The binder, an antibody Fv, covers a surface of helices and flanking loops on a bacterial DUF433 domain-containing protein. Hydrophobic side chains lie there among polar, acidic and basic ones.

Target sequence: MTKSNPLFSRITIDTKVMLGKPTIRGMRITVEQILKSLSAGISQQDLLDEYPELEAEDFQAVFAYVAALVEEEQVFPIQVSA

Starting design: VH: QVQLQESGPGLVKPSETLSLTCTVSGFLISGAHWHWVRQAPGKGLEWLGVIIDGDNTEYNTPFTSRLTISVDTSKNQFSLKLSSVTAADTAVYYCARSLFTSLSHWGQGTLVTVSS VL: EIVLTQSPDFQSVTPKEKVTITCRASQSVGKHLHWYQQKPDQSPKLLIKHASKLESGIPSRFSGSGSGTDFTLTINSLEAEDAATYYCQQDKSPIWTFGQGTKLEIK

A model of the two together, with the target as the first chain:
Amino acid sequence: MTKSNPLFSRITIDTKVMLGKPTIRGMRITVEQILKSLSAGISQQDLLDEYPELEAEDFQAVFAYVAALVEEEQVFPIQVSA
Amino acid sequence: QVQLQESGPGLVKPSETLSLTCTVSGFLISGAHWHWVRQAPGKGLEWLGVIIDGDNTEYNTPFTSRLTISVDTSKNQFSLKLSSVTAADTAVYYCARSLFTSLSHWGQGTLVTVSS
Amino acid sequence: EIVLTQSPDFQSVTPKEKVTITCRASQSVGKHLHWYQQKPDQSPKLLIKHASKLESGIPSRFSGSGSGTDFTLTINSLEAEDAATYYCQQDKSPIWTFGQGTKLEIK
């Protein structure tokens, strides 16, 4: 899953950025923040309008990442042991 | 309609703690970022800090030792505590919302006077 | 800290004139620069986000331009209701800052 989906390259983990939470392409925007905004009723288009560096494919990456986490309970899509 | 309303005492004695609450209606507090901004009489806007989630905060440098911003999700409120206040802390205090970058929604503001 | 310096601090203007306000950042903020209007005894109101994007409900006589360090807010054909103080704000840094403000008054 992870190595065959180019969208996962958009999900970044860096201990120096947002306390090591999963972020979008190294920006100070976490996967968690995106999901919480969507769940509160903010649309994807509203988020794209609010942050000019975001791209529609970033949202595809967020959904693919979370889908993989839910699907693969034993293995996360990213290399956990670094 | 997202609405923000500040509440709290309008008068605080020097050396005490200034404490304000912002009540959010029309939007779940967990879905956005919540800021405090103040404005001393006749002066410009000063950003104080933000709470991004329940324990992830960023404070403007002069306030890192005195400022606490917290959220109460059960009441859909967030709050500000500023300790050891002086007359220089007299200002109108605003709460505001951002999604990521800009402050799209603001409260009406509340004047807090620091006086003995 | 990213310092935003506005120019001018104060300007007395005549209705229907074009007004230009500048904001200069001490380091690049890309397009992470936003403009607010504050009328006397009112809360600030977002006008322009991301340097040039007009907020919903804001009259088209307002426009913004720039990127990096130099930004401009323009009011084409000023109206009396535009008398206010205008602030720029950056969010490129984790610590947000406002410019010192530009007050516009009607002659």
């Amino acid at each position: 899953m992870t190595k065959s989906n180019p969208l996962f390259s958009r999900i970044t983990i860096d201990t120096k950025v947002m306390l090591g939470k999963p972020t979008i392409r190294g920006m100070r925007i976490t996967v968690e923040q995106i999901l919480k905004s969507l769940s509160a009723g903010i649309s994807q288009q509203d988020l794209l309008d609010e942050y000019p560096e975001l791209e529609a494919e970033d949202f595809q990456a967020v959904f693919a990442y979370v889908a993989a986490l839910v699907e693969e309970e034993q293995v996360f899509p990213i290399q956990v042991s670094a | 309609q997202v609405q923000l309303q500040e509440s709290g005492p309008g008068l605080v004695k020097p050396s005490e703690t200034l404490s304000l609450t912002c009540t959010v209606s029309g939007f779940l507090i967990s879905g956005a970022h919540w800021h405090w901004v103040r404005q001393a009489p006749g002066k410009g806007l000063e950003w104080l800090g933000v709470i991004i989630d329940g324990d992830n905060t960023e404070y403007n440098t002069p306030f890192t030792s005195r400022l606490t911003i917290s959220v109460d999700t059960s009441k859909n409120q967030f709050s500000l505590k500023l300790s050891s206040v002086t007359a220089a802390d007299t200002a109108v205090y605003y709460c505001a919302r951002s999604l990521f970058t800009s402050l799209s929604h603001w409260g009406q503001g509340t004047l807090v006077t620091v006086s003995s | 800290e990213i310092v935003l310096t506005q120019s001018p601090d104060f300007q007395s203007v005549t209705p229907k004139e074009k007004v230009t306000i500048t904001c200069r950042a001490s380091q690049s903020v890309g397009k992470h620069l936003h403009w607010y209007q504050q009328k006397p005894d009112q809360s600030p109101k977002l006008l322009i986000k991301h340097a040039s994007k007009l907020e919903s409900g804001i009259p088209s006589r307002f426009s913004g331009s720039g990127s990096g360090t130099d930004f401009t807010l323009t009011i084409n054909s000023l109206e009396a209701e535009d008398a206010a103080t205008y602030y720029c704000q950056q969010d490129k840094s984790p610590i947000w800052t406002f410019g010192q403000g530009t007050k516009l008054e009607i002659k």

All structures here are computed, and every change in binding is a model's prediction, not a measurement. Binder residues are marked HC (heavy chain) or LC (light chain), and unmarked residues belong to the target. Numbering runs sequentially along each chain. The starting design is the first lead.

Trial 1 changes LC His50 to Lys, a probable impairment of binding. In CDR-L2, the histidine hydrogen-bonds to the backbone of Asp49 and Glu50 and rests against Glu50 and Pro52. The lysine variant cannot be placed reliably on the target, so its contacts offer no explanation.

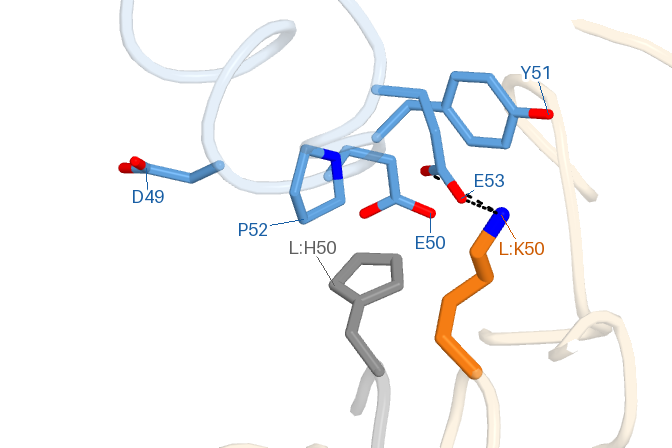
LC His50 to Lys beside target Asp49 through Glu53, with the old side chain gray, the new one orange and target residues blue. Here and below, any dashes link polar atoms that lie close in one sampled model; the text counts only contacts that most of the models share.

In trial 2, the LC His32 to Met variant shows reduced predicted binding. This CDR-L1 histidine lies against Tyr51 and Glu53 and hydrogen-bonds to the latter. Methionine cannot donate that bond, a possible cause, though the variant's pose is too uncertain to tell.

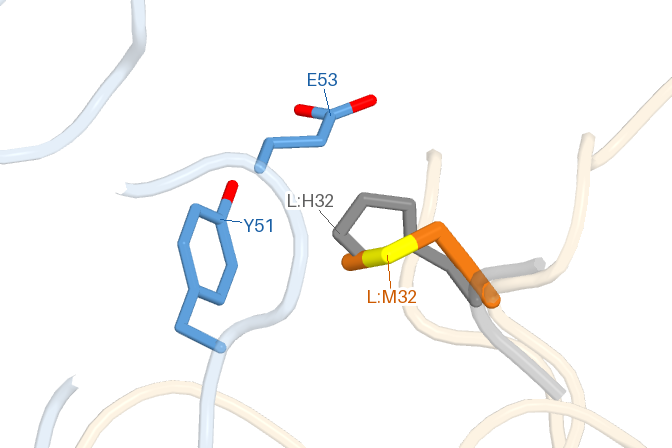
LC His32 to Met, with target Tyr51 and Glu53.

With HC Ile52 to Ser and HC Leu99 to Val in place for trial 3, modelled binding falls. In CDR-H3, valine keeps the leucine's contacts with Ile42 and Glu50. In CDR-H2, serine only grazes Gln33, where isoleucine packs. HC His33 also loses its hydrogen bond to Gln33, while HC Asp53 gains contact with Lys36. A looser fit around Gln33 may be responsible, but neither edit is tested alone.

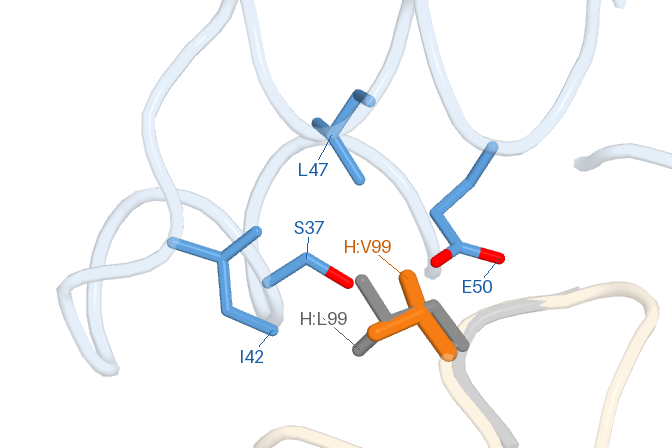
HC Leu99 to Val, with target Ser37, Ile42, Leu47 and Glu50.

With LC His50 to Arg in trial 4, computed binding comes out weaker than for the current lead. Arginine lies along Glu50, Tyr51 and Pro52, keeps the backbone bond to Glu50 and adds a salt bridge to Glu53, but drops the bond to Asp49. Taken with lysine, this suggests that long cationic side chains fit poorly here despite the acidic surroundings.

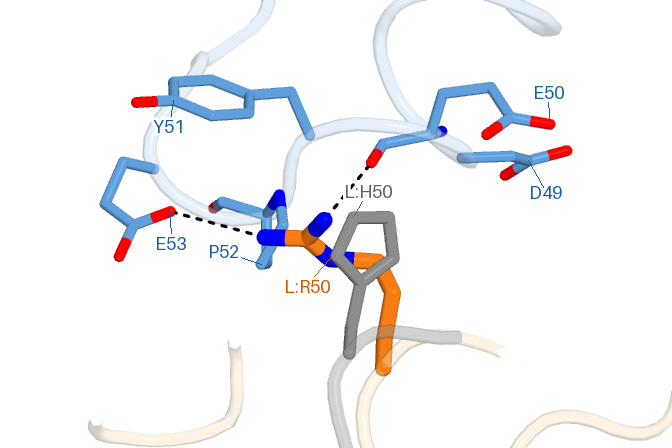
LC His50 to Arg, with target Asp49 through Glu53.

Versus the current lead, trial 5's LC His50 to Ile variant is probably an equally good binder. Isoleucine gives up both backbone hydrogen bonds but still sits against Glu50 and Pro52. Elsewhere, HC Glu58 gains a salt bridge to Arg28, HC Thr101 a hydrogen bond to Glu50, and LC His32 a contact with Pro52. Compact packing may suffice here, or those gains may offset the loss. The edit is not kept.

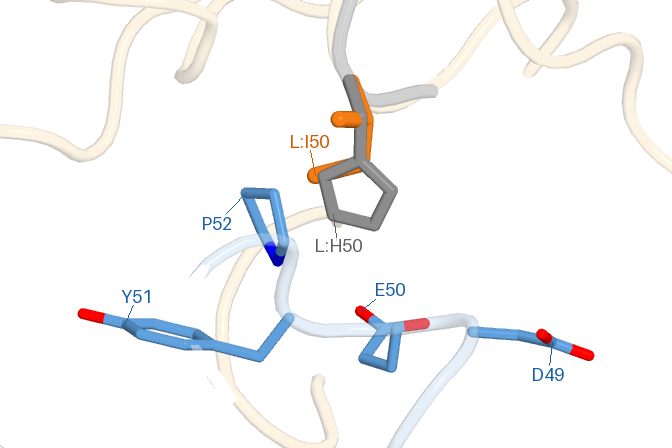
LC His50 to Ile, with target Asp49 through Pro52.

Trial 6 changes LC Pro94 to Glu, a predicted wash. Proline in CDR-L3 leans on Arg28, and glutamate preserves that contact while adding a salt bridge. The ion pair may do little more than repay the cost of shedding water. The current lead stays.

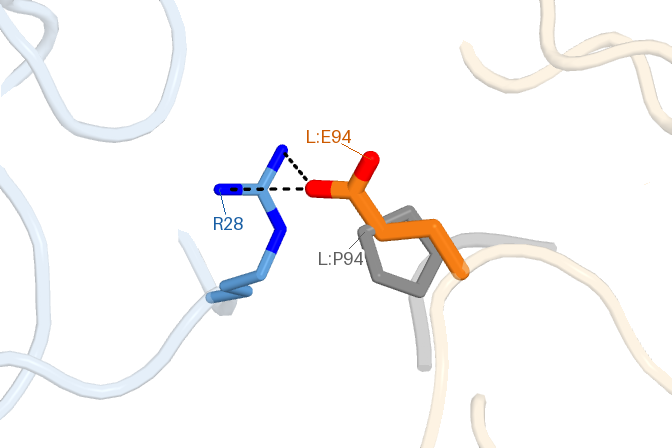
LC Pro94 to Glu, with target Arg28.

In trial 7, the variant with HC Gly31 to Asn and LC Lys49 to His shows reduced modelled binding. In the current lead, the CDR-H1 glycine hydrogen-bonds through its backbone to Ser37, and the framework lysine forms a salt bridge with Glu50. Either interaction could suffer, but no dependable structure emerges to show which.

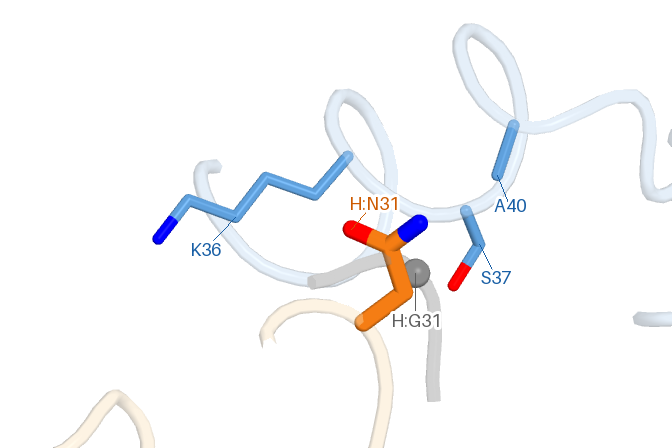
HC Gly31 to Asn, with target Lys36, Ser37 and Ala40.

With HC Asn56 to Ile in place for trial 8, predicted binding rises. Asparagine at this CDR-H2 position merely brushes Met18, whereas isoleucine settles against Met18, Leu19 and Lys21. A hydrophobic side chain plausibly suits these loop residues, including the lysine's hydrocarbon stem. Its neighbours engage too: HC Ile52 reaches Met18, HC Asp53 hydrogen-bonds to Thr30, and HC Asp55 forms a salt bridge with Lys21. This variant becomes the current lead.

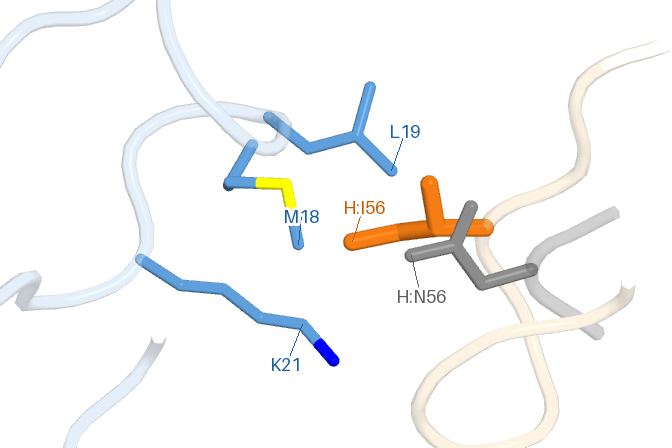
HC Asn56 to Ile, with target Met18, Leu19 and Lys21.

With LC His50 to Arg on this new background in trial 9, expected binding comes out weaker than for the current lead. Histidine here bonds to the Glu50 backbone and contacts Glu50 and Pro52, while arginine retains only Pro52. A new hydrogen bond from HC Ser102 to Glu50 apparently does not compensate.

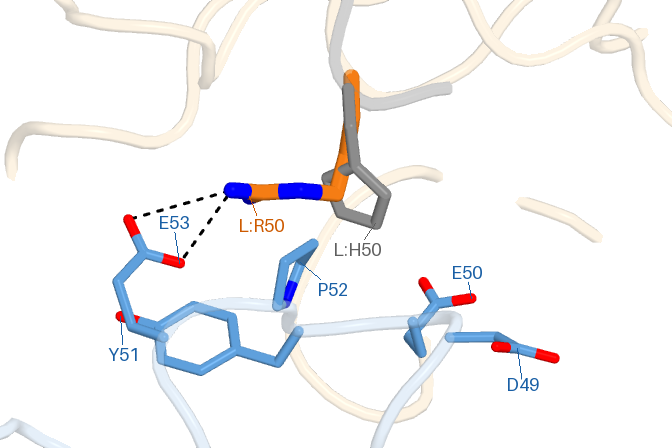
LC His50 to Arg, with target Asp49, Glu50, Tyr51, Pro52 and Glu53.

Versus the current lead, trial 10's variant with HC Gly31 to Leu and HC Ile56 to Leu is probably the weaker binder. HC Leu31 contacts Lys36 and Ala40 in place of the glycine's backbone bonds to Gln33 and Ser37. HC Leu56 holds Met18 and Leu19 but not Lys21. HC Phe27 also leaves Ala40, and HC Asp53 loses its bond to Thr30. Added bulk at the first site or altered branching at the second could be the cause.

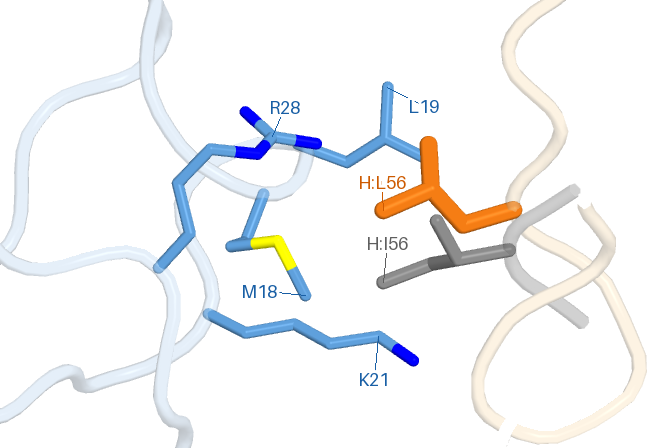
HC Ile56 to Leu, with target Met18, Leu19, Lys21 and Arg28.

Trial 11 pairs HC Asp55 to Gln with HC Arg97 to Leu, a predicted impairment. Neutral glutamine reduces the Lys21 salt bridge to a faint touch. In CDR-H3, arginine just reaches Ile42, and leucine makes no lasting contact. The HC Phe27 contact with Ala40 and the HC Gly31 bond to Gln33 also vanish, so the cost may lie in the lost ion pair or in shifted loops.

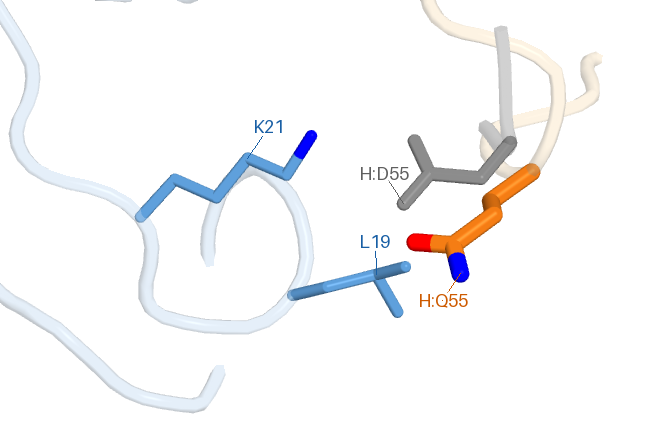
HC Asp55 to Gln, with target Leu19 and Lys21.

In trial 12, the variant with HC Ile52 to Glu and HC Asp55 to Met shows reduced computed binding. Glutamate trades packing against Met18 for a salt bridge to Arg28, while methionine forfeits the Lys21 bridge and finds no stable partner. The new ion pair seems worth less than what the two edits remove.

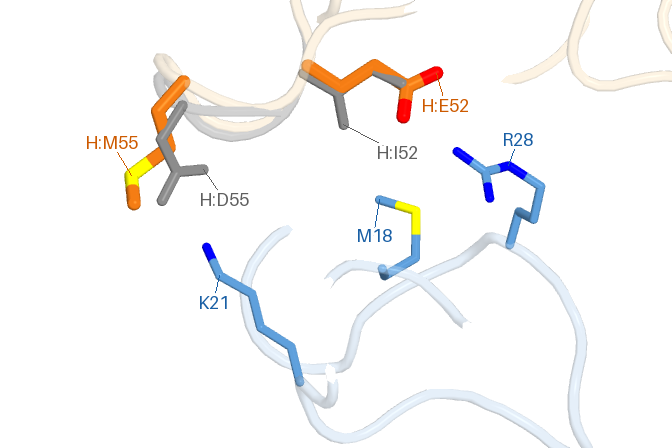
HC Ile52 to Glu and HC Asp55 to Met, with target Met18, Lys21 and Arg28.

With HC His33 to Gln and HC Asp53 to Gln in place for trial 13, modelled binding rises. The CDR-H2 aspartate pairs with Lys21 and bonds to Thr30, but presses its negative charge against Glu32. HC Gln53 gives up the salt bridge, hydrogen-bonds to both Thr30 and Glu32, and fits against them and Gln33. In CDR-H1, HC Gln33 only skims the target's Gln33, losing the histidine's hydrogen bond and packing. Relief of charge repulsion is a plausible explanation, although the edits are not separated. Both pass into the current lead.

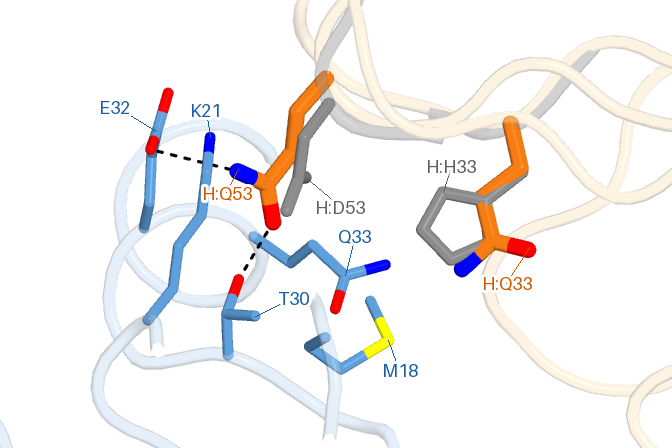
HC Asp53 to Gln and HC His33 to Gln, with target Lys21, Thr30, Glu32 and Gln33.

With HC Glu58 to Tyr and LC Lys53 to Asn in trial 14, predicted binding comes out about equal to the current lead's. Their respective salt bridges to Arg28 and Asp49 disappear. The CDR-H2 tyrosine scarcely reaches Met18, and the CDR-L2 asparagine has no consistent partner. New backbone hydrogen bonds from LC Asp91 and LC Lys92 to Arg28 may compensate, or the bridges may matter little. Neither edit is kept.

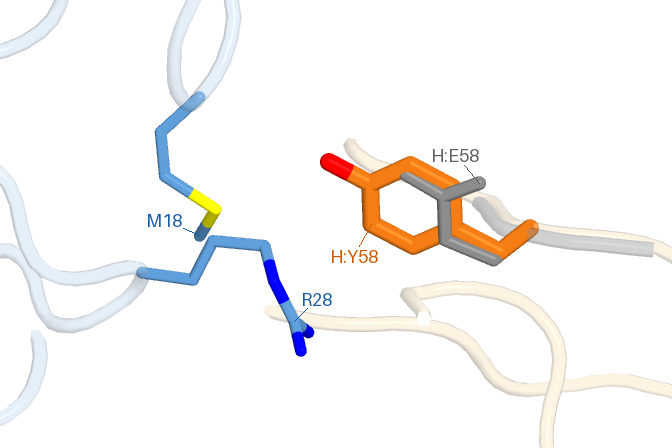
HC Glu58 to Tyr, with target Met18 and Arg28.

Versus the current lead, trial 15's variant with HC Gly31 to Glu and LC Pro94 to Val is predicted to be a far weaker binder. Valine contacts Arg28 as proline does. Glutamate loses the glycine's backbone bond to Ser37 and only grazes Lys36, Ser39 and Ala40, while HC Phe27 parts from Ala40. A side chain here may hold CDR-H1 off the helix. That would fit all three replacements of HC Gly31, though each comes with a second edit.

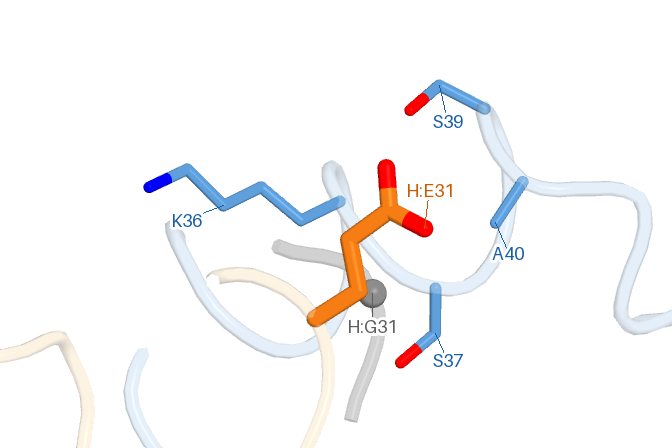
HC Gly31 to Glu, with target Lys36, Ser37, Ser39 and Ala40.

The best design overall comes from trial 13 and carries HC His33 to Gln, HC Asp53 to Gln and HC Asn56 to Ile. Its predicted binding is far better than the starting design's, and its interface is modelled with moderate confidence.

Final design: VH: QVQLQESGPGLVKPSETLSLTCTVSGFLISGAQWHWVRQAPGKGLEWLGVIIQGDITEYNTPFTSRLTISVDTSKNQFSLKLSSVTAADTAVYYCARSLFTSLSHWGQGTLVTVSS VL: EIVLTQSPDFQSVTPKEKVTITCRASQSVGKHLHWYQQKPDQSPKLLIKHASKLESGIPSRFSGSGSGTDFTLTINSLEAEDAATYYCQQDKSPIWTFGQGTKLEIK

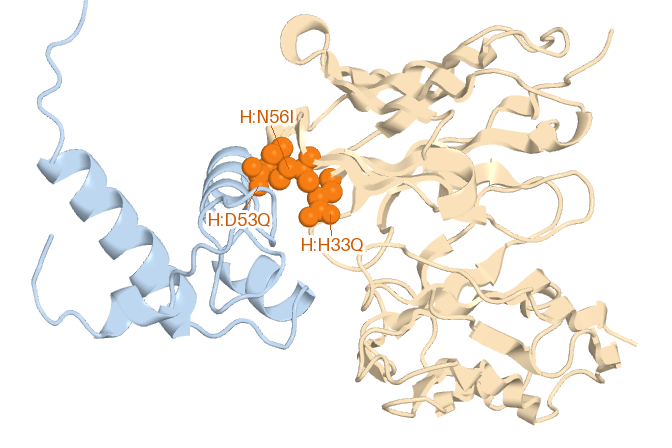
The final complex, with the target pale blue, the binder pale orange and side chains that differ from the start as orange spheres.

Against this target, the predictions favor hydrophobic packing bordered by well-matched polar groups. At the centre, HC Phe100, never varied, lies against Ile29, Gln33, Ile34, Leu47, Glu50 and Tyr51, with further contacts from HC Phe27, HC Leu99 and HC Thr101. In CDR-H2, the clearest preference is for isoleucine at HC 56, against Met18, Leu19 and Lys21. Paired edits also point to a hydrophobic residue at HC 52, a neutral hydrogen-bonding side chain at HC 53 and an acid at HC 55 facing Lys21. Elsewhere, the models favor glycine at HC 31, histidine at LC 32, and histidine or isoleucine at LC 50.

They argue against long cationic side chains at LC 50 and, less directly, against bulk at HC 31 or negative charge beside Glu32. An added salt bridge to Arg28 or Glu53 is not in itself a reason to expect tighter binding.